Client: My target is a PIN domain-containing protein from Leptospira: MKVYLSASFLVPLLQSDKKETIKNLLLTSIDSNTRFFTSVYSIHLVFTILGVVSAEKKKMILRNLEDLTDQIFPISMNEIRSELLLSEGLGLEQVSALNEGMDVFYHYGKDEFLNHPLLKIRNFLRETN

My starting design is a 63-residue minibinder: MTKEELEELIKEAREAQKELKKELKRVMKSGDDDDDDIAFFLLGQIAKLSRIEFKAEEALKKQ

Folding the sequences together gives this model.
Amino acid sequence: MKVYLSASFLVPLLQSDKKETIKNLLLTSIDSNTRFFTSVYSIHLVFTILGVVSAEKKKMILRNLEDLTDQIFPISMNEIRSELLLSEGLGLEQVSALNEGMDVFYHYGKDEFLNHPLLKIRNFLRETN
Amino acid sequence: MTKEELEELIKEAREAQKELKKELKRVMKSGDDDDDDIAFFLLGQIAKLSRIEFKAEEALKKQ
Repeated sequence: MKVYLSASFLVPLLQSDKKETIKNLLLTSIDSNTRFFTSVYSIHLVFTILGVVSAEKKKMILRNLEDLTDQIFPISMNEIRSELLLSEGLGLEQVSALNEGMDVFYHYGKDEFLNHPLLKIRNFLRETN
Repeated sequence: MTKEELEELIKEAREAQKELKKELKRVMKSGDDDDDDIAFFLLGQIAKLSRIEFKAEEALKKQ
């Protein structure tokens, strides 16, 4: 099973006020049959939302994300064109997940993403109530 | 790697994951903000060991 870790999931994973719940849920998802992925776009969003300015903290987060994931995908013009052309309310992260053949997209938030037949959305906010 | 070496690698990866999971649970219970980075690091290490286990299992199937 291939899992895409979105910025909306990664941000609360890093924040102290929600990390115990999210860290426990991620821990239960780690097994030898599950592989985790993200993209350079999701990482950019994480740093934008966190507002972290320390280069040392950024390097640590990147190193830990590289350990957590099998791969961090680049974003090309193909993903941008697909986002514009599909017009199904899919964001660039979901388009990246679809293009790379992900099975599940991890989300945490009140926003509801449109489901795609090939990409299941798992919203952890519903599981942490 | 030999079959025996792969089987030992799988065993070691599983044992290491078990020990790191114990440490992660302890760190998460502490509530210390300085432990936030340690908990995230431990999650990364557990996932990396899980991938090592997966790759070793796949290599055994090819033998």

How does it sit?

Consultant: Every structure and binding outcome here is computed, not measured. The binder's second helix makes most contacts. Its Phe40, Leu43 and Ala47 meet a leucine-rich surface, while its Asp37, Lys48 and Arg51 form salt bridges with target Lys57, Asp67 and Asp70, respectively. The first helix lies over target Lys23, Asn24 and Leu27.

Client: Is changing binder alanine 47 to leucine better, worse or the same?

Consultant: Far worse, by prediction. Ala47 rests against target Leu68, and the variant has no reliable placement, suggesting little room for leucine.

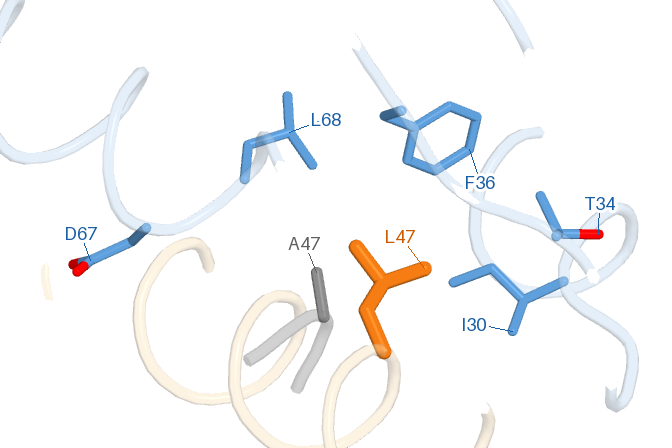
Alanine 47 to leucine near target Ile30 and Leu68, with the old side chain gray, the new orange and target residues blue. These views use one predicted model apiece and draw its polar contacts as dashes; the description keeps to bonds found in a majority of the models.

Client: Do phenylalanine 40 to isoleucine, glutamate 53 to tyrosine and phenylalanine 54 to leucine weaken binding?

Consultant: Yes, predicted binding weakens. Position 40 loses target Leu65, positions 53 and 54 leave target Ser32, and binder Ser50 loses its hydrogen bonds. No single substitution can be blamed.

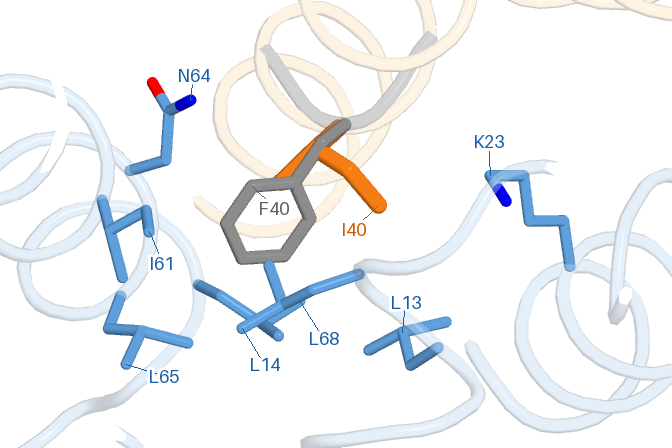
Phenylalanine 40 to isoleucine, near target Leu13, Leu14 and Leu65.

Client: With phenylalanine 40 to asparagine, leucine 43 to tryptophan and arginine 51 to leucine, is the binder less sticky?

Consultant: Yes, it is predicted to be much less sticky. No dependable arrangement emerges. Losing a hydrophobic ring, crowding position 43 and removing the bridge to target Asp70 could all contribute.

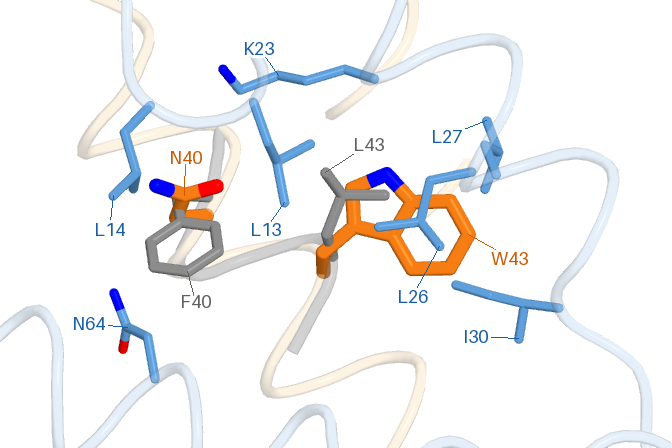
Leucine 43 to tryptophan and phenylalanine 40 to asparagine, overlaid on the earlier pose near target Leu14 and Leu27.

Client: Would glycine 44 to valine, serine 50 to histidine and arginine 51 to asparagine beat the working design?

Consultant: Probably not; the prediction falls far short, and the placement is uncertain. Ser50 and Arg51 originally hydrogen-bond to the target backbone, which their replacements may not manage, and valine may crowd the interface.

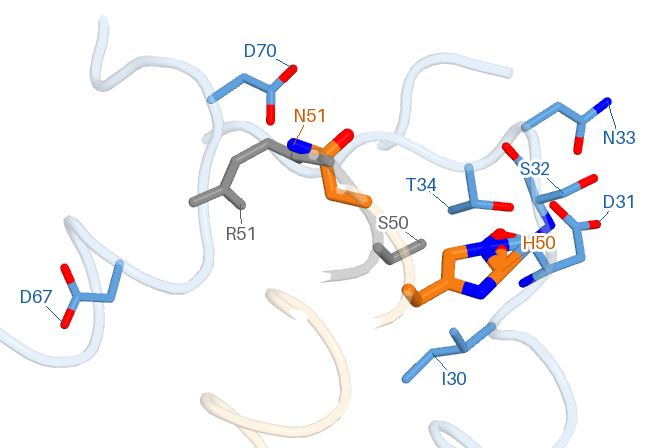
Serine 50 to histidine and arginine 51 to asparagine, near target Ser32 and Asp70.

Client: Summarise the consequence of phenylalanine 54 to arginine.

Consultant: Enhanced predicted binding. Arginine keeps the contact with target Ser32 and adds a salt bridge to target Asp70, apparently outweighing repulsion from the target's nearby Arg35. This becomes the working design.

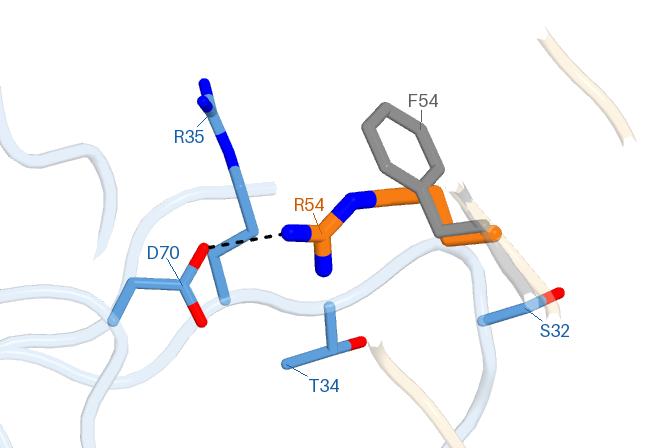
Phenylalanine 54 to arginine, near target Ser32, Arg35 and Asp70.

Client: Is methionine 28 to isoleucine better, worse or the same?

Consultant: Worse, as modelled. Both side chains touch target Glu20, Lys23 and Asn24, so the contacts don't explain the drop.

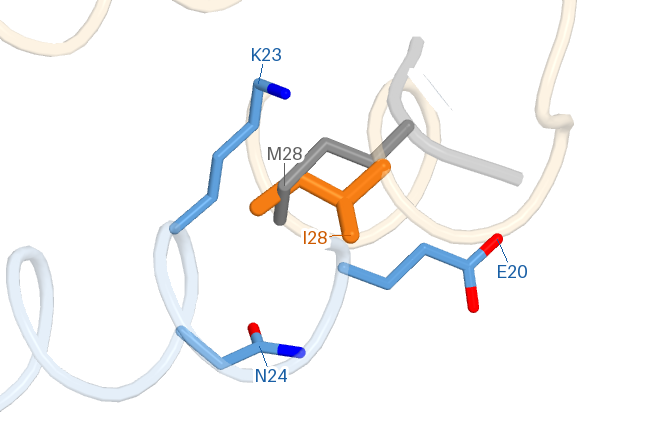
Methionine 28 to isoleucine, near target Glu20, Lys23 and Asn24.

Client: Does methionine 28 to isoleucine weaken binding when joined by leucine 43 to phenylalanine and serine 50 to alanine?

Consultant: No, predicted binding looks about the same. Phe43 additionally reaches target Ile30, while Ala50 gives up serine's hydrogen bonds. Together they seem to offset the cost of Ile28, but the variant isn't kept.

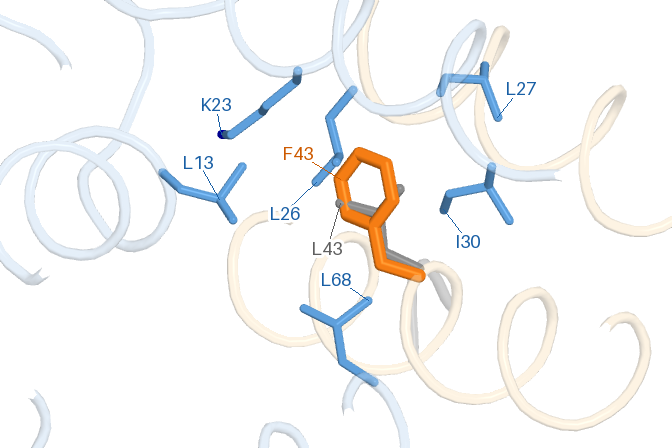
Leucine 43 to phenylalanine, near target Leu26, Leu27 and Ile30.

Client: With leucine 43 to tyrosine, is the binder less sticky?

Consultant: Yes, far less in the prediction. Tyrosine keeps leucine's partners and hydrogen-bonds to the backbone of target Lys23, but binder Met28, Ala39 and Phe40 lose contacts. A long, polar-tipped ring may suit this greasy patch poorly.

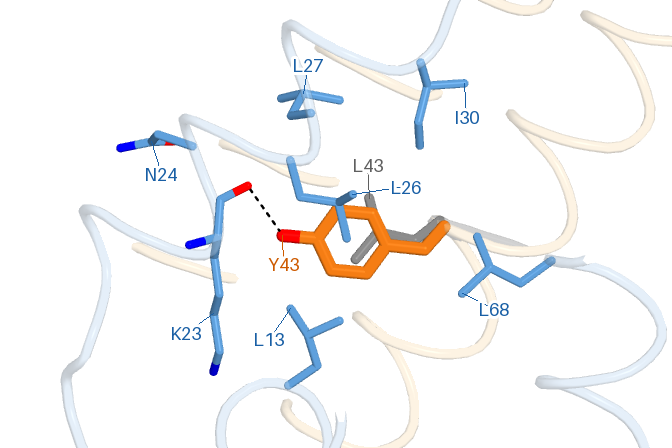
Leucine 43 to tyrosine, near target Leu13, Lys23 and Leu26.

Client: Would glycine 44 to leucine beat the working design?

Consultant: Probably not; it is expected to fall far short. Leucine presses against target Asn64, Asp67 and Leu68, which glycine only grazes, and binder Asp37 loses its salt bridge. The bulk probably shifts the helix.

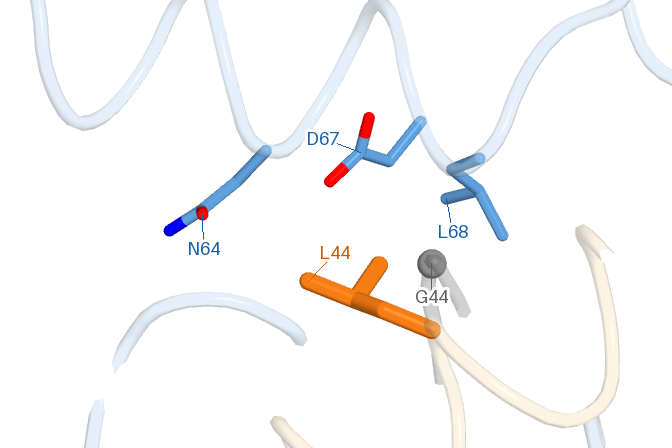
Glycine 44 to leucine, near target Asn64, Asp67 and Leu68.

Client: Summarise the consequence of leucine 43 to isoleucine, isoleucine 46 to valine and arginine 54 to alanine.

Consultant: Reduced predicted binding. Val46 keeps the same partners, but Ile43 misses target Leu27 and Ala54 cannot bridge to target Asp70. Either loss could matter.

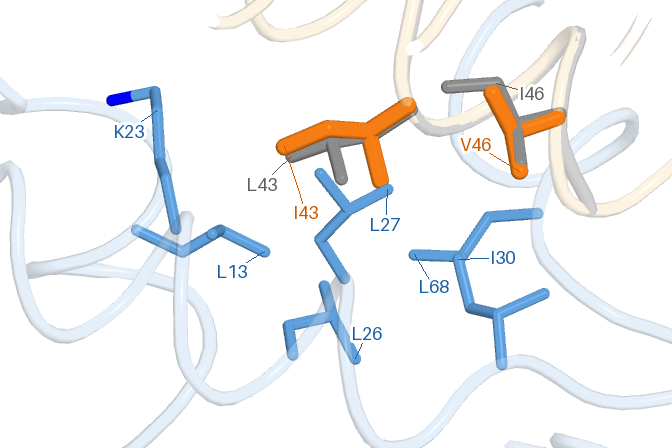
Leucine 43 to isoleucine and isoleucine 46 to valine, near target Leu27 and Ile30.

Client: Is methionine 28 to tryptophan better, worse or the same?

Consultant: Much worse, as computed. Tryptophan trades target Glu20 and Asn24 for Leu27, while binder Ala39 and Leu43 lose target Lys23. Flexible methionine probably fits where a broad ring cannot.

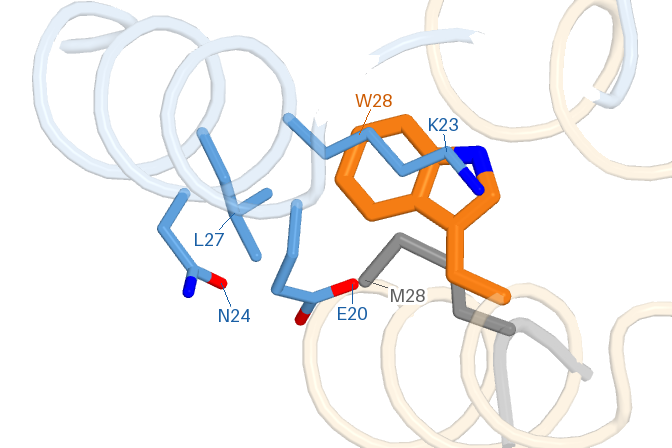
Methionine 28 to tryptophan, near target Lys23, Asn24 and Leu27.

Client: Does aspartate 34 to glycine weaken binding?

Consultant: No, modelled binding looks unaffected. Neither residue holds a lasting contact with the target, and the working design stays unchanged.

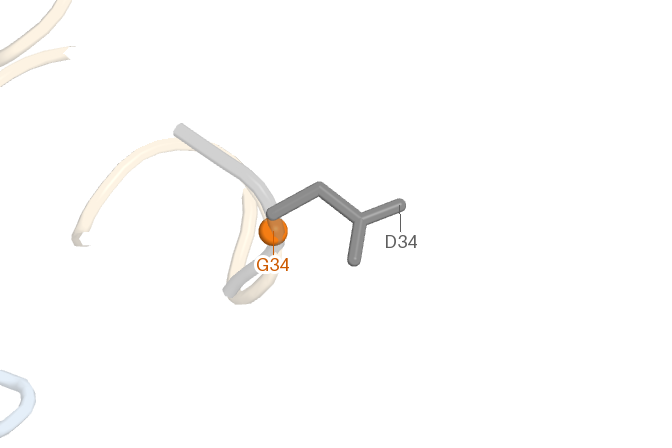
Aspartate 34 to glycine, with no target residue close enough to draw.

Client: With arginine 14 to lysine, leucine 43 to phenylalanine and isoleucine 46 to threonine, is the binder less sticky?

Consultant: Yes, predicted stickiness drops. Position 14 stays off the interface and Phe43 keeps leucine's partners, but Thr46 loses target Leu27. A smaller, polar residue may cover that leucine poorly, though its effect isn't isolated.

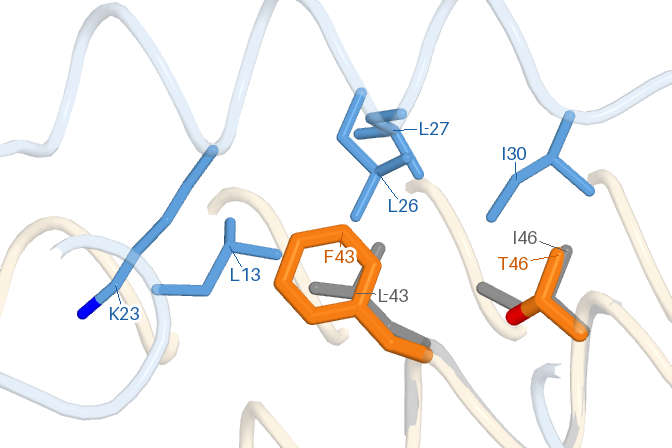
Leucine 43 to phenylalanine and isoleucine 46 to threonine, near target Leu27 and Ile30.

Client: Would aspartate 37 to isoleucine, phenylalanine 40 to valine and alanine 47 to tryptophan beat the working design?

Consultant: Probably not; predicted binding is far weaker. Trp47 reaches further, to target Thr34 and Phe36, but Ile37 forfeits the salt bridge, Val40 misses target Leu65, and binder Ser50 loses its hydrogen bonds. The new contacts apparently cannot compensate.

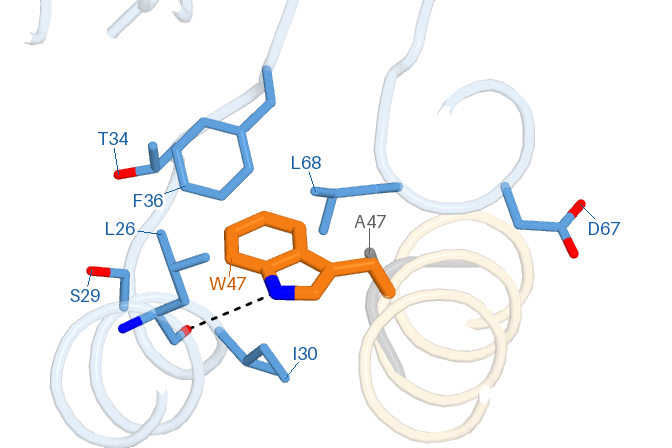
Alanine 47 to tryptophan, near target Leu26, Thr34 and Phe36.

Client: Summarise the consequence of methionine 28 to lysine, arginine 54 to tyrosine and glutamate 57 to threonine.

Consultant: Reduced binding is predicted. Lys28 hydrogen-bonds to target Asn24 but leaves Glu20 and Lys23, Tyr54 lacks the bridge to target Asp70, and Thr57 loses a glancing contact with target Ser32. Their effects can't be separated.

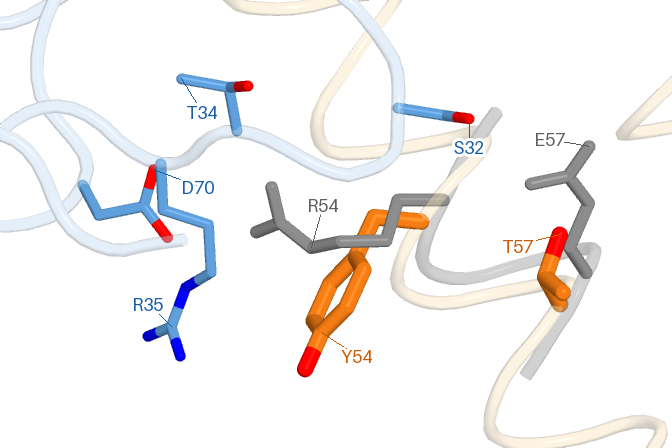
Arginine 54 to tyrosine and glutamate 57 to threonine, near target Ser32, Arg35 and Asp70.

Client: Is leucine 24 to alanine, with lysine 25 to arginine and aspartate 34 to glycine, better, worse or the same?

Consultant: Better, by prediction, and all three carry forward. Ala24 largely releases target Leu27, while binder Arg25 and Met28 settle against it. Binder Lys21 gains a hydrogen bond to target Ile30's backbone, and binder Asp33 bridges to target Lys19. Since Gly34 alone looks neutral, the first-helix pair may be responsible.

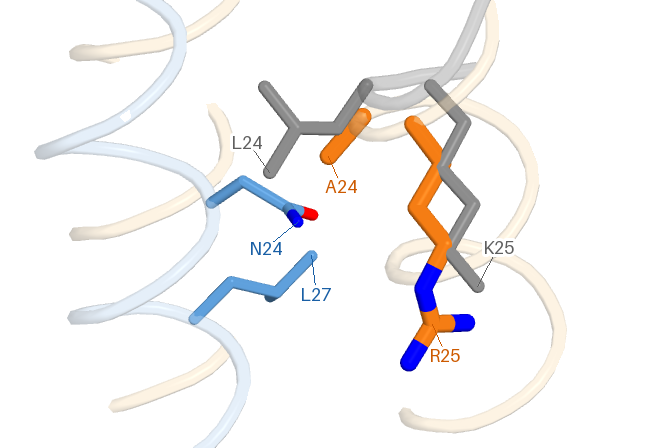
Lysine 25 to arginine and leucine 24 to alanine, near target Asn24 and Leu27.

Client: Which design is best overall?

Consultant: That variant, carrying Ala24, Arg25, Gly34 and Arg54: MTKEELEELIKEAREAQKELKKEARRVMKSGDDGDDDIAFFLLGQIAKLSRIERKAEEALKKQ

Its interface is confidently modelled, and its predicted binding is far better than the starting design's.

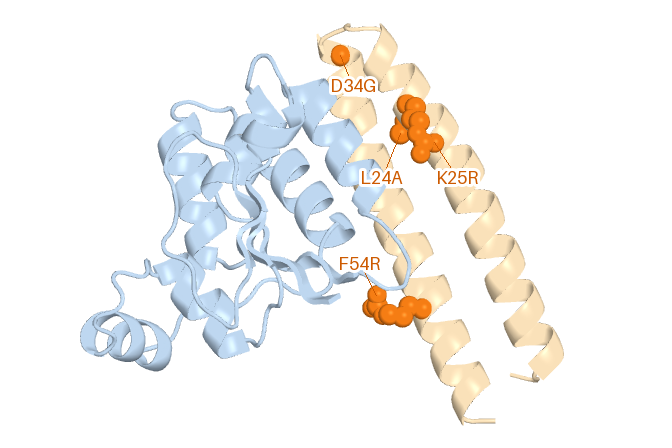
The final complex, with the target pale blue, the binder pale orange and side chains differing from the start as orange spheres.

Client: What does this target want from a binder?

Consultant: The predictions favor a closely fitted hydrophobic centre: binder Phe40 against target Leu14 and Leu65, Leu43 and Ile46 along the target stretch from Lys23 to Ile30, and flexible Met28 alongside. Phenylalanine at 43 seems tolerable in some combinations. Binder positions 44 and 47, facing target Leu68, do best kept tiny.

Around that centre, they favor complementary charges: binder Lys48, Arg51 and Arg54 facing target Asp67 and Asp70, and binder Asp33, Asp36 and Asp37 facing target lysines. Binder Ser50 and Arg51 also hydrogen-bond to the target backbone, and small Ala24 with long Arg25 appears to suit target Leu27.

They argue against bulk at binder positions 44 and 47, tyrosine at 43, and isoleucine or tryptophan at 28. Variants that shrink Phe40 or Ile46, or replace Arg51 or Arg54, also fare worse, though always alongside other substitutions. An extra contact seems to count for less than preserving the fit around it.